A minibinder against a Pelagicoccus DUF4174 domain-containing protein

The starting design was a minibinder of 64 residues, with three strands and a helix. It sat with its third strand paired along a strand of the target, a DUF4174 domain-containing protein from Pelagicoccus. Every structure and outcome here came from prediction, with no affinity measured.

The target, possibly one domain of the protein: MFFASNTVWGQDSVQMGTQSHRLLAYVVSSEDEREALEATLESWEGELVDRDILLVSLGEIVLDTPYGISLSAEEKELWRTLWQLPLGESRFVLVGKDGGAKAFQRSGLDLPLFFELIDSMPMRIAEMKAKSPTANSH

The starting binder: PLVIEKSFQKGNEVVVTSRDEDDPDGDPFLFILDVELEPGQKLTEEEREEVFLENWSIPSVFGQ

The two are predicted to dock like this:
Amino acid sequence: MFFASNTVWGQDSVQMGTQSHRLLAYVVSSEDEREALEATLESWEGELVDRDILLVSLGEIVLDTPYGISLSAEEKELWRTLWQLPLGESRFVLVGKDGGAKAFQRSGLDLPLFFELIDSMPMRIAEMKAKSPTANSH
Amino acid sequence: PLVIEKSFQKGNEVVVTSRDEDDPDGDPFLFILDVELEPGQKLTEEEREEVFLENWSIPSVFGQ
């Protein structure tokens, strides 16, 4: 039973994420899968950082990474239920800066394809344009 | 509702992209499923959609 103070879930129902970061939500089901995923994320660190991607576990196994965000067990169960993510399989969800799910992958993780999807989005294009030396900012 | 925009095969991955009909300027949605295929096997559009529907338990993206 939770007090629903609406800090993380419950706003307009079921948004995950922040305006400043994309999220890669994951479920891994074994220590071997955790280690493999950590190695994969390390090899793509530059591309992940460049796209403001943070990691969030929706399962019981959590990566040892400086790029992680923690959720309570109740929040994890909420998202697993809404996205129908079983605990016994590897699952990955890309969440945009608007809090909406953008990609789902089952069994594997094709990060280059996720990066291609992100790079095609208007918000990503605007981000790269906004990094130009423009005159004004507040 | 979601409507399939494309489906294609990338090696042993079936990839489906979709778009919310009510938000045509929004970002597409991507669904990726690893499948066991014979070497060189190519799936037809109908077969890709069938595999996708058998393996995803999200709300239907077809016939909405």

The binder's Leu30 and Ile32 made backbone hydrogen bonds to target Lys102, Phe104 and Arg106, and between them covered a greasy helical patch of target Leu113, Phe114 and Leu117. Binder Lys10 and Asp27 formed salt bridges with target Asp110 and Lys102, respectively. Each mutant was compared with the parent sequence, the best design up to that point, and all swaps were in the binder.

The first mutant put lysine in place of Glu13, glutamate in place of Trp56 and proline in place of Val61. It scored far below the start. Glu13 had sat near the like charge of target Asp110, and Trp56 had covered target Phe104, Gln105 and Arg106. No reliable complex emerged, so perhaps losing the large ring outweighed any relief of repulsion.

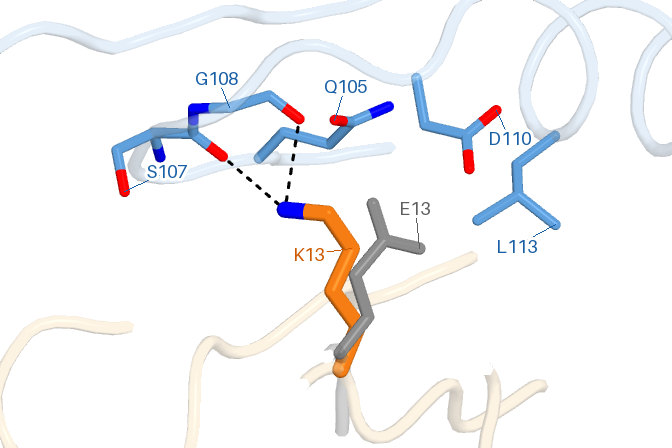
Lysine (new, orange) in place of Glu13 (old, gray), near target Gln105 and Asp110 (blue). Each close-up shows one of several predicted models, with close polar atoms joined by dashes; the description keeps to bonds found in a majority of the models.

Arginine in place of Glu13, with glutamine in place of Asn55, was strongly disfavored by the calculation. The Asn55 backbone had hydrogen-bonded to target Arg106, and the mutant could not be placed with confidence. A positive charge near target Asp110 had again seemed sensible, but its effect could not be separated from the accompanying swap.

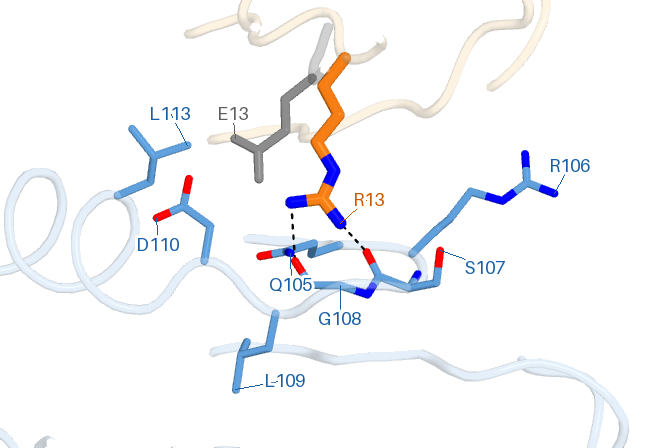
Arginine in place of Glu13, near target Gln105 and Asp110.

Valine in place of Pro59 and proline in place of Val61 were together predicted to be helpful, and this became the parent sequence. Position 59 gave up a faint touch on target Gln84, while position 61, previously without a steady partner, met target Phe104. The binder shifted, losing the Leu30 hydrogen bond to that phenylalanine but moving Glu13 away from target Asp110. Its Lys6 gained a salt bridge to target Glu116, and its Arg19 a hydrogen bond to target Ser120. The benefit may have come from this whole rearrangement.

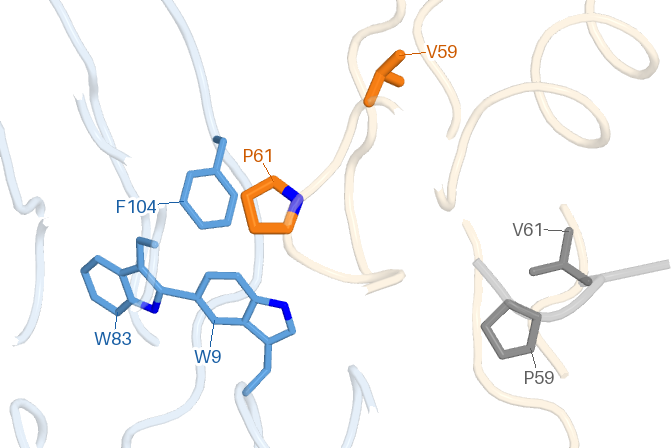
Proline in place of Val61 and valine in place of Pro59, with target Trp83 and Phe104, the old binder overlaid on the new pose.

Lysine in place of Phe29, with leucine in place of Ile58, was computed to be very unfavorable. Phe29 had rested against target Lys102, whereas Ile58 had no lasting contact. The complex became uncertain, possibly because a positive charge had replaced a ring beside a lysine.

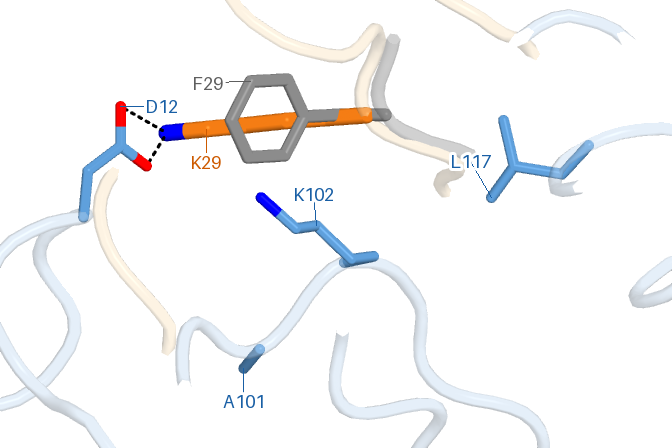
Lysine in place of Phe29, near target Ala101 and Lys102.

Next, lysine in place of Phe29 came with asparagine in place of Gln64, and scored far below the parent sequence. Again no dependable arrangement appeared. Gln64 had only grazed target Gln84, so suspicion fell on the shared lysine.

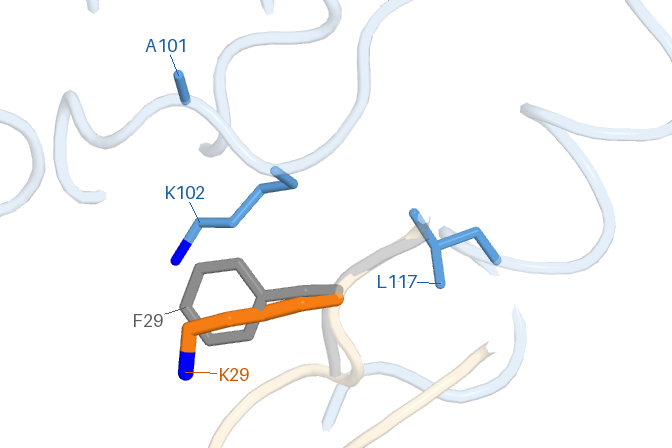
Lysine in place of Phe29, overlaid on the earlier pose beside target Ala101 and Lys102.

Tyrosine in place of Phe8, with lysine in place of Phe29, was predicted to be harmful. Position 8 loosened its contact with target Leu113, and binder Leu30 left target Phe114. Here Lys29 still lay against target Lys102, so lysine could fit, though probably less well than the ring.

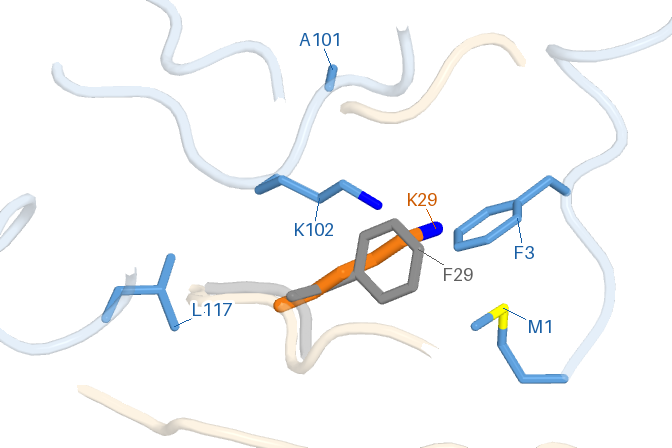
Lysine in place of Phe29, with target Ala101, Lys102 and Leu117.

The calculation heavily disfavored arginine in place of Lys10 combined with aspartate in place of Leu30. It found no convincing placement. Arginine kept the charge that had paired with target Asp110, so the likelier cause was aspartate, which is costly to bury among target Ala103, Leu113, Phe114 and Leu117.

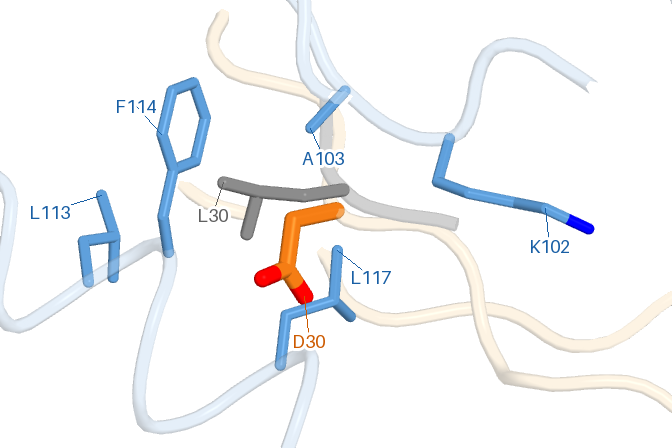
Aspartate in place of Leu30, overlaid on the earlier pose among target Leu113, Phe114 and Leu117.

Leucine in place of Thr17 and histidine in place of Pro28 were predicted to be very harmful as a pair. Thr17 had merely brushed target Leu117, but Pro28 had nestled against target Leu117, Ser120 and Met121. The binder's position became unclear, perhaps because histidine could not reproduce that compact fit.

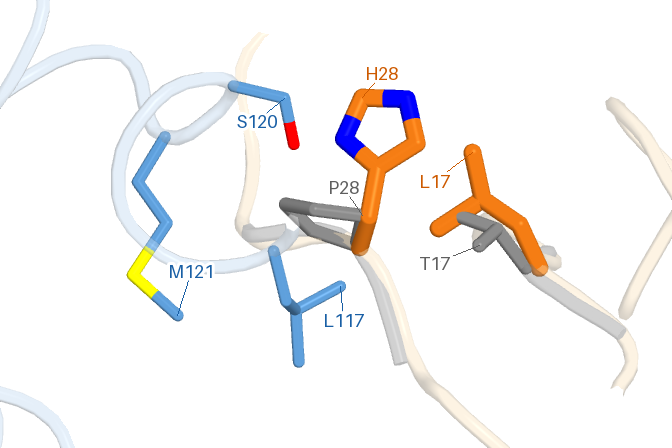
Histidine in place of Pro28 and leucine in place of Thr17, overlaid on the earlier pose near target Leu117, Ser120 and Met121.

With glycine in place of Pro28 and proline in place of Gln64, the design scored far below the parent sequence. There was no trustworthy complex to inspect, but glycine removed the ring that had met the target and may have made the loop floppy.

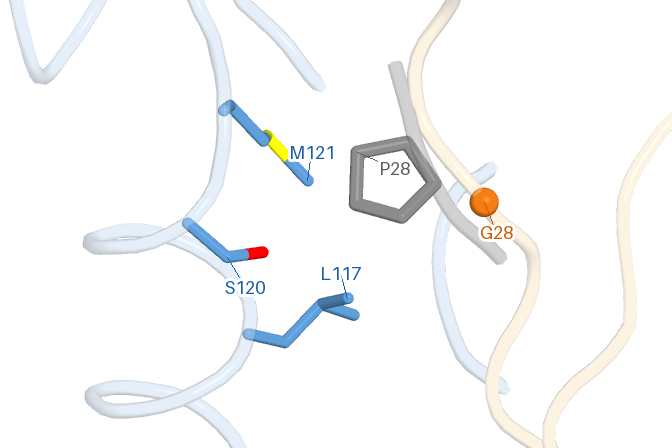
Glycine in place of Pro28, near target Leu117, Ser120 and Met121.

Glutamate in place of Lys6, with alanine in place of Pro28, was computed to be unfavorable. The salt bridge to target Glu116 disappeared, and Ala28 only skimmed target Lys102 and Leu117. The binder also shifted, returning its Glu13 to the like charge of target Asp110. Any of these could have contributed.

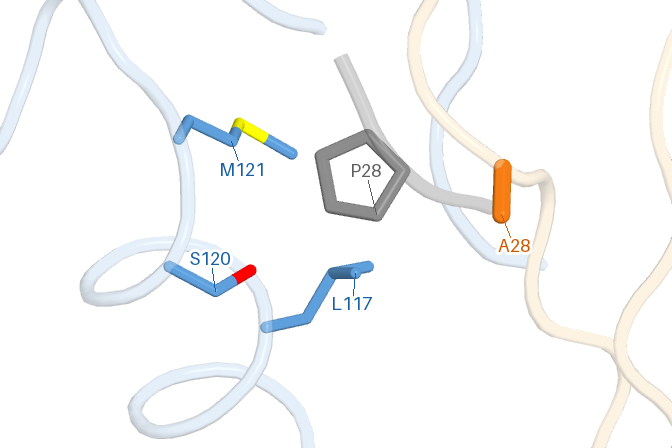
Alanine in place of Pro28, beside target Leu117, Ser120 and Met121.

A mutant with leucine in place of Phe8, alanine in place of Phe29 and lysine in place of Leu30 was strongly disfavored by the calculation. It lacked the rings that had met target Leu113 and Lys102, and carried a charge where leucine had filled the greasy patch. Together these plausibly explained why no clear binding mode was found.

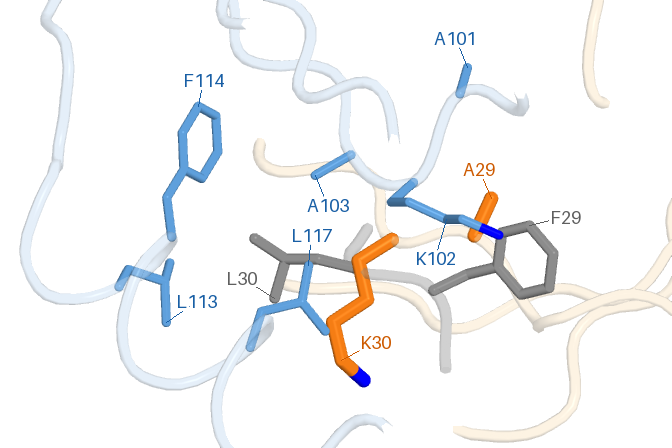
Lysine in place of Leu30 and alanine in place of Phe29, near target Lys102, Leu113 and Leu117.

Leucine in place of Phe29, tryptophan in place of Phe62 and isoleucine in place of Gln64 scored below the parent sequence. Leu29 kept its contact with target Lys102, but Trp62 lost that partner while retaining target Ala101 and Phe104, and Ile64 made no steady contact. The bulkier ring may have prompted the accompanying shift, which broke a salt bridge from binder Asp34 to target Arg106.

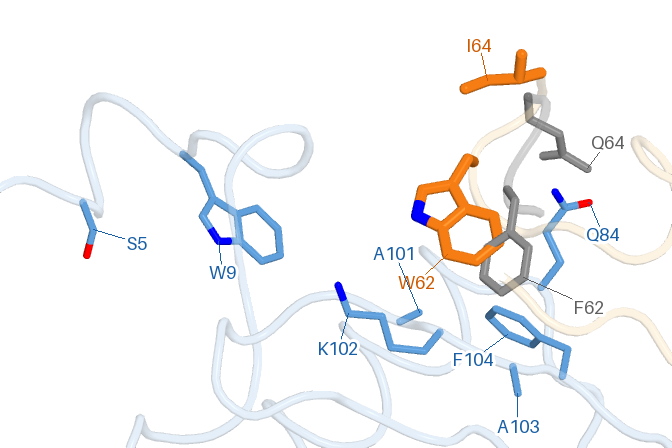
Tryptophan in place of Phe62 and isoleucine in place of Gln64, with target Gln84, Ala101 and Phe104.

Isoleucine in place of Leu30, with leucine in place of Pro61, was predicted to be harmful. The binder sat differently. Ile30 gained a backbone hydrogen bond to target Phe104 but no longer reached target Leu113 or Phe114, and position 61 lost its packing. Branching nearer the backbone may have given isoleucine a poorer shape for the patch.

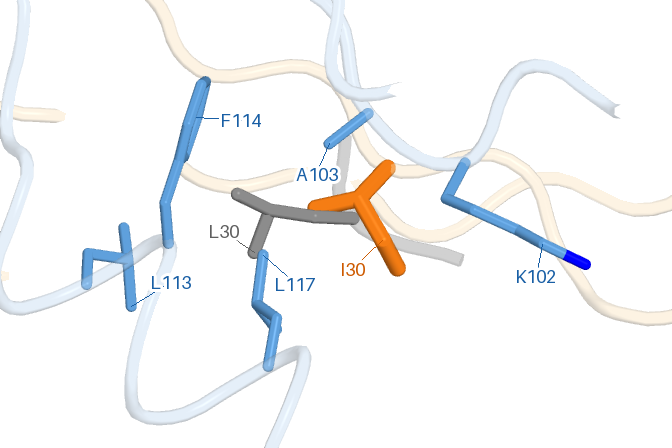
Isoleucine in place of Leu30, among target Ala103, Leu113, Phe114 and Leu117.

Tyrosine in place of Phe8, valine in place of Leu37 and leucine in place of Ile58 were favored by the calculation, and all three were carried forward. Tyr8 eased away from target Leu113, position 37 stayed out of the interface, and Leu58 newly met target Phe104. As the binder shifted, its Leu30 and Ile32 gained backbone hydrogen bonds to that phenylalanine. Better strand pairing may have outweighed the lost links to target Glu116 and Ser120.

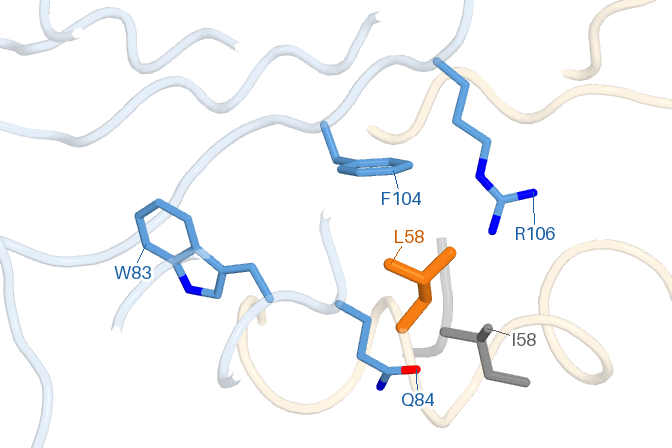
Leucine in place of Ile58, near target Trp83 and Phe104, the old binder overlaid on the new pose.

Methionine in place of Pro1, with aspartate in place of Leu53, scored below this new parent sequence. Neither position had a steady target contact before or after, so direct contacts offered no explanation. The binder nevertheless slid, giving up its recently gained hydrogen bonds to target Phe104.

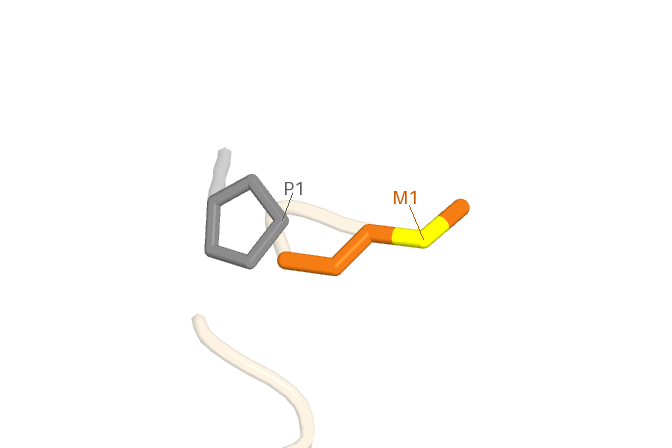
Methionine in place of Pro1, with no target residue close enough to draw.

Tyrosine in place of Val16, with lysine in place of Phe29, was computed to be highly unfavorable. Val16 had lain outside the interface, and the mutant had no well-defined placement. The result fitted a preference for the ring at position 29, though the tyrosine could have added to the cost.

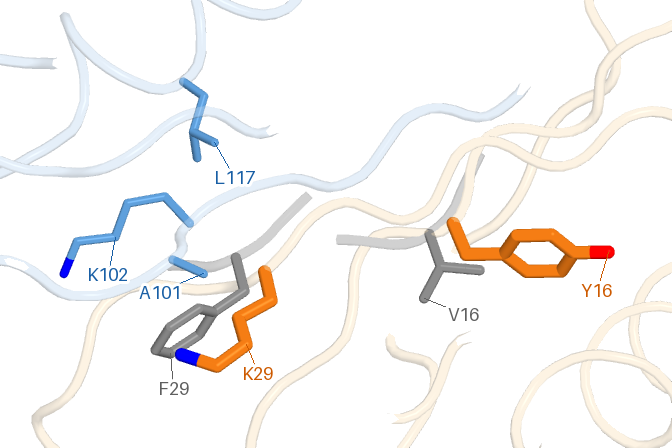
Lysine in place of Phe29 and tyrosine in place of Val16, with target Ala101 and Lys102.

Isoleucine in place of both Leu58 and Pro61 scored above the parent sequence, and both swaps were kept. Ile58, the original residue restored, touched target Trp83 as well as Phe104. Where Pro61 had by now only grazed target Leu82, Ile61 lay against target Trp83 and Gln84. Binder Phe31 also met target Phe104, and binder Ile32 gained a backbone hydrogen bond to target Arg106. Fuller coverage of the target's aromatic rings probably helped.

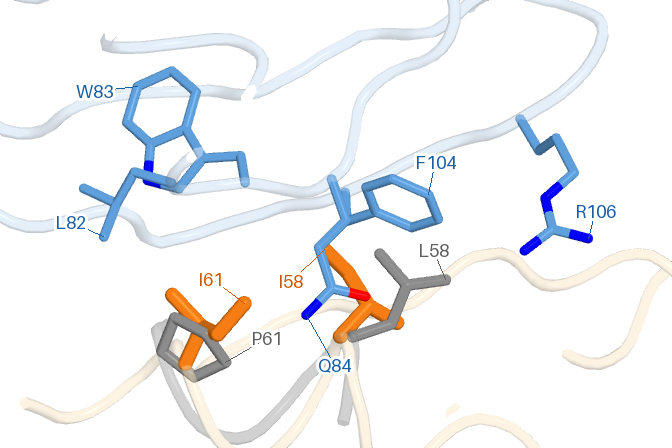
Isoleucine in place of Pro61 and Leu58, near target Trp83, Gln84 and Phe104.

Glycine in place of Val15, with phenylalanine in place of Ile32, was predicted to be very harmful. Position 15 lost its contact with target Leu113. Phe32 still touched that leucine, but lost target Gln105 and Phe114 and the backbone bonds to target Phe104 and Arg106. The binder shifted and its Lys10 salt bridge broke, suggesting that the large ring had pried the strands apart.

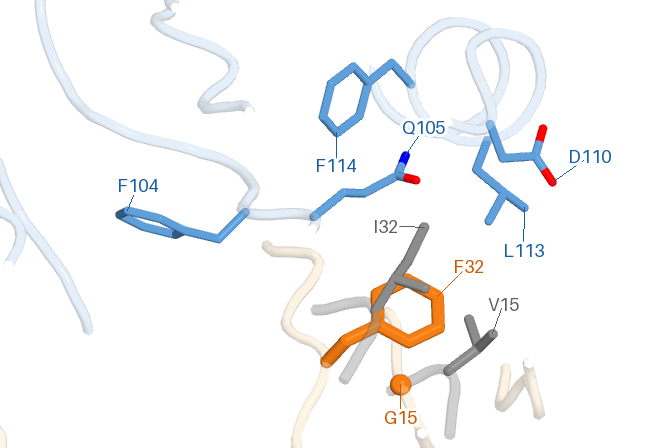
Phenylalanine in place of Ile32 and glycine in place of Val15, near target Gln105, Leu113 and Phe114.

Lysine in place of Leu30, methionine in place of Ile61 and tyrosine in place of Phe62 scored far below the parent sequence. Ile61 had covered target Trp83, and Phe62 had lain along target Ala101 through Phe104. No credible complex remained, as with every mutant carrying a charge at position 30, which made lysine the leading suspect.

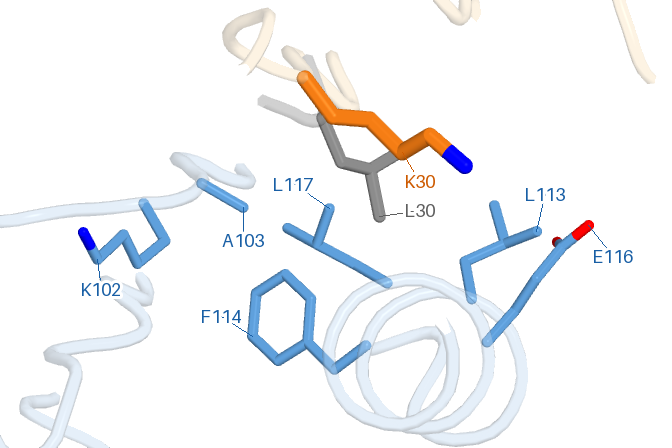
Lysine in place of Leu30, among target Leu113, Phe114 and Leu117.

The best design overall was the mutant that brought isoleucine to positions 58 and 61. It scored far above the start, with a confidently predicted interface, and differed from it by Tyr8, Val37, Val59 and Ile61.

Its sequence: PLVIEKSYQKGNEVVVTSRDEDDPDGDPFLFILDVEVEPGQKLTEEEREEVFLENWSIVSIFGQ

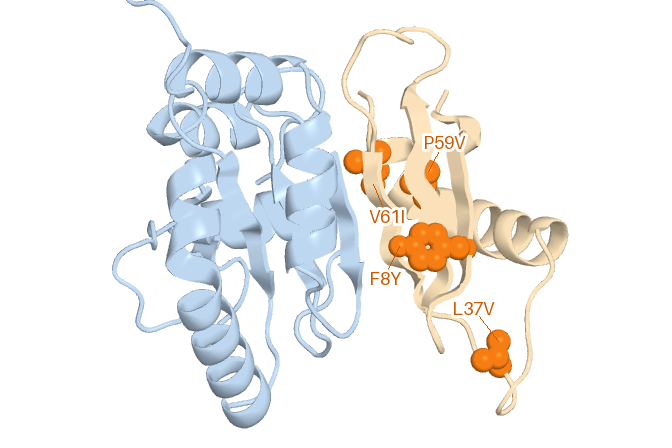
The final complex, with the target pale blue, the binder pale orange and side chains that differ from the start as orange spheres.

What the predictions favored was a binder strand paired with target Lys102 through Arg106, with leucine at binder position 30 and isoleucine at 32 filling the greasy patch beside Val15. They favored a compact proline at 28, phenylalanines at 29 and 62 near target Ala101 and Lys102, and isoleucines at 58 and 61 over target Trp83. At the edges, binder Lys10 and Asp27 supplied opposite charges to target Asp110 and Lys102.

Because swaps always came in groups, each individual preference remained an inference. The things to avoid, by these predictions, were a charge at binder position 30, lysine at 29, loss of the proline at 28, and a bulky ring at 32 combined with glycine at 15.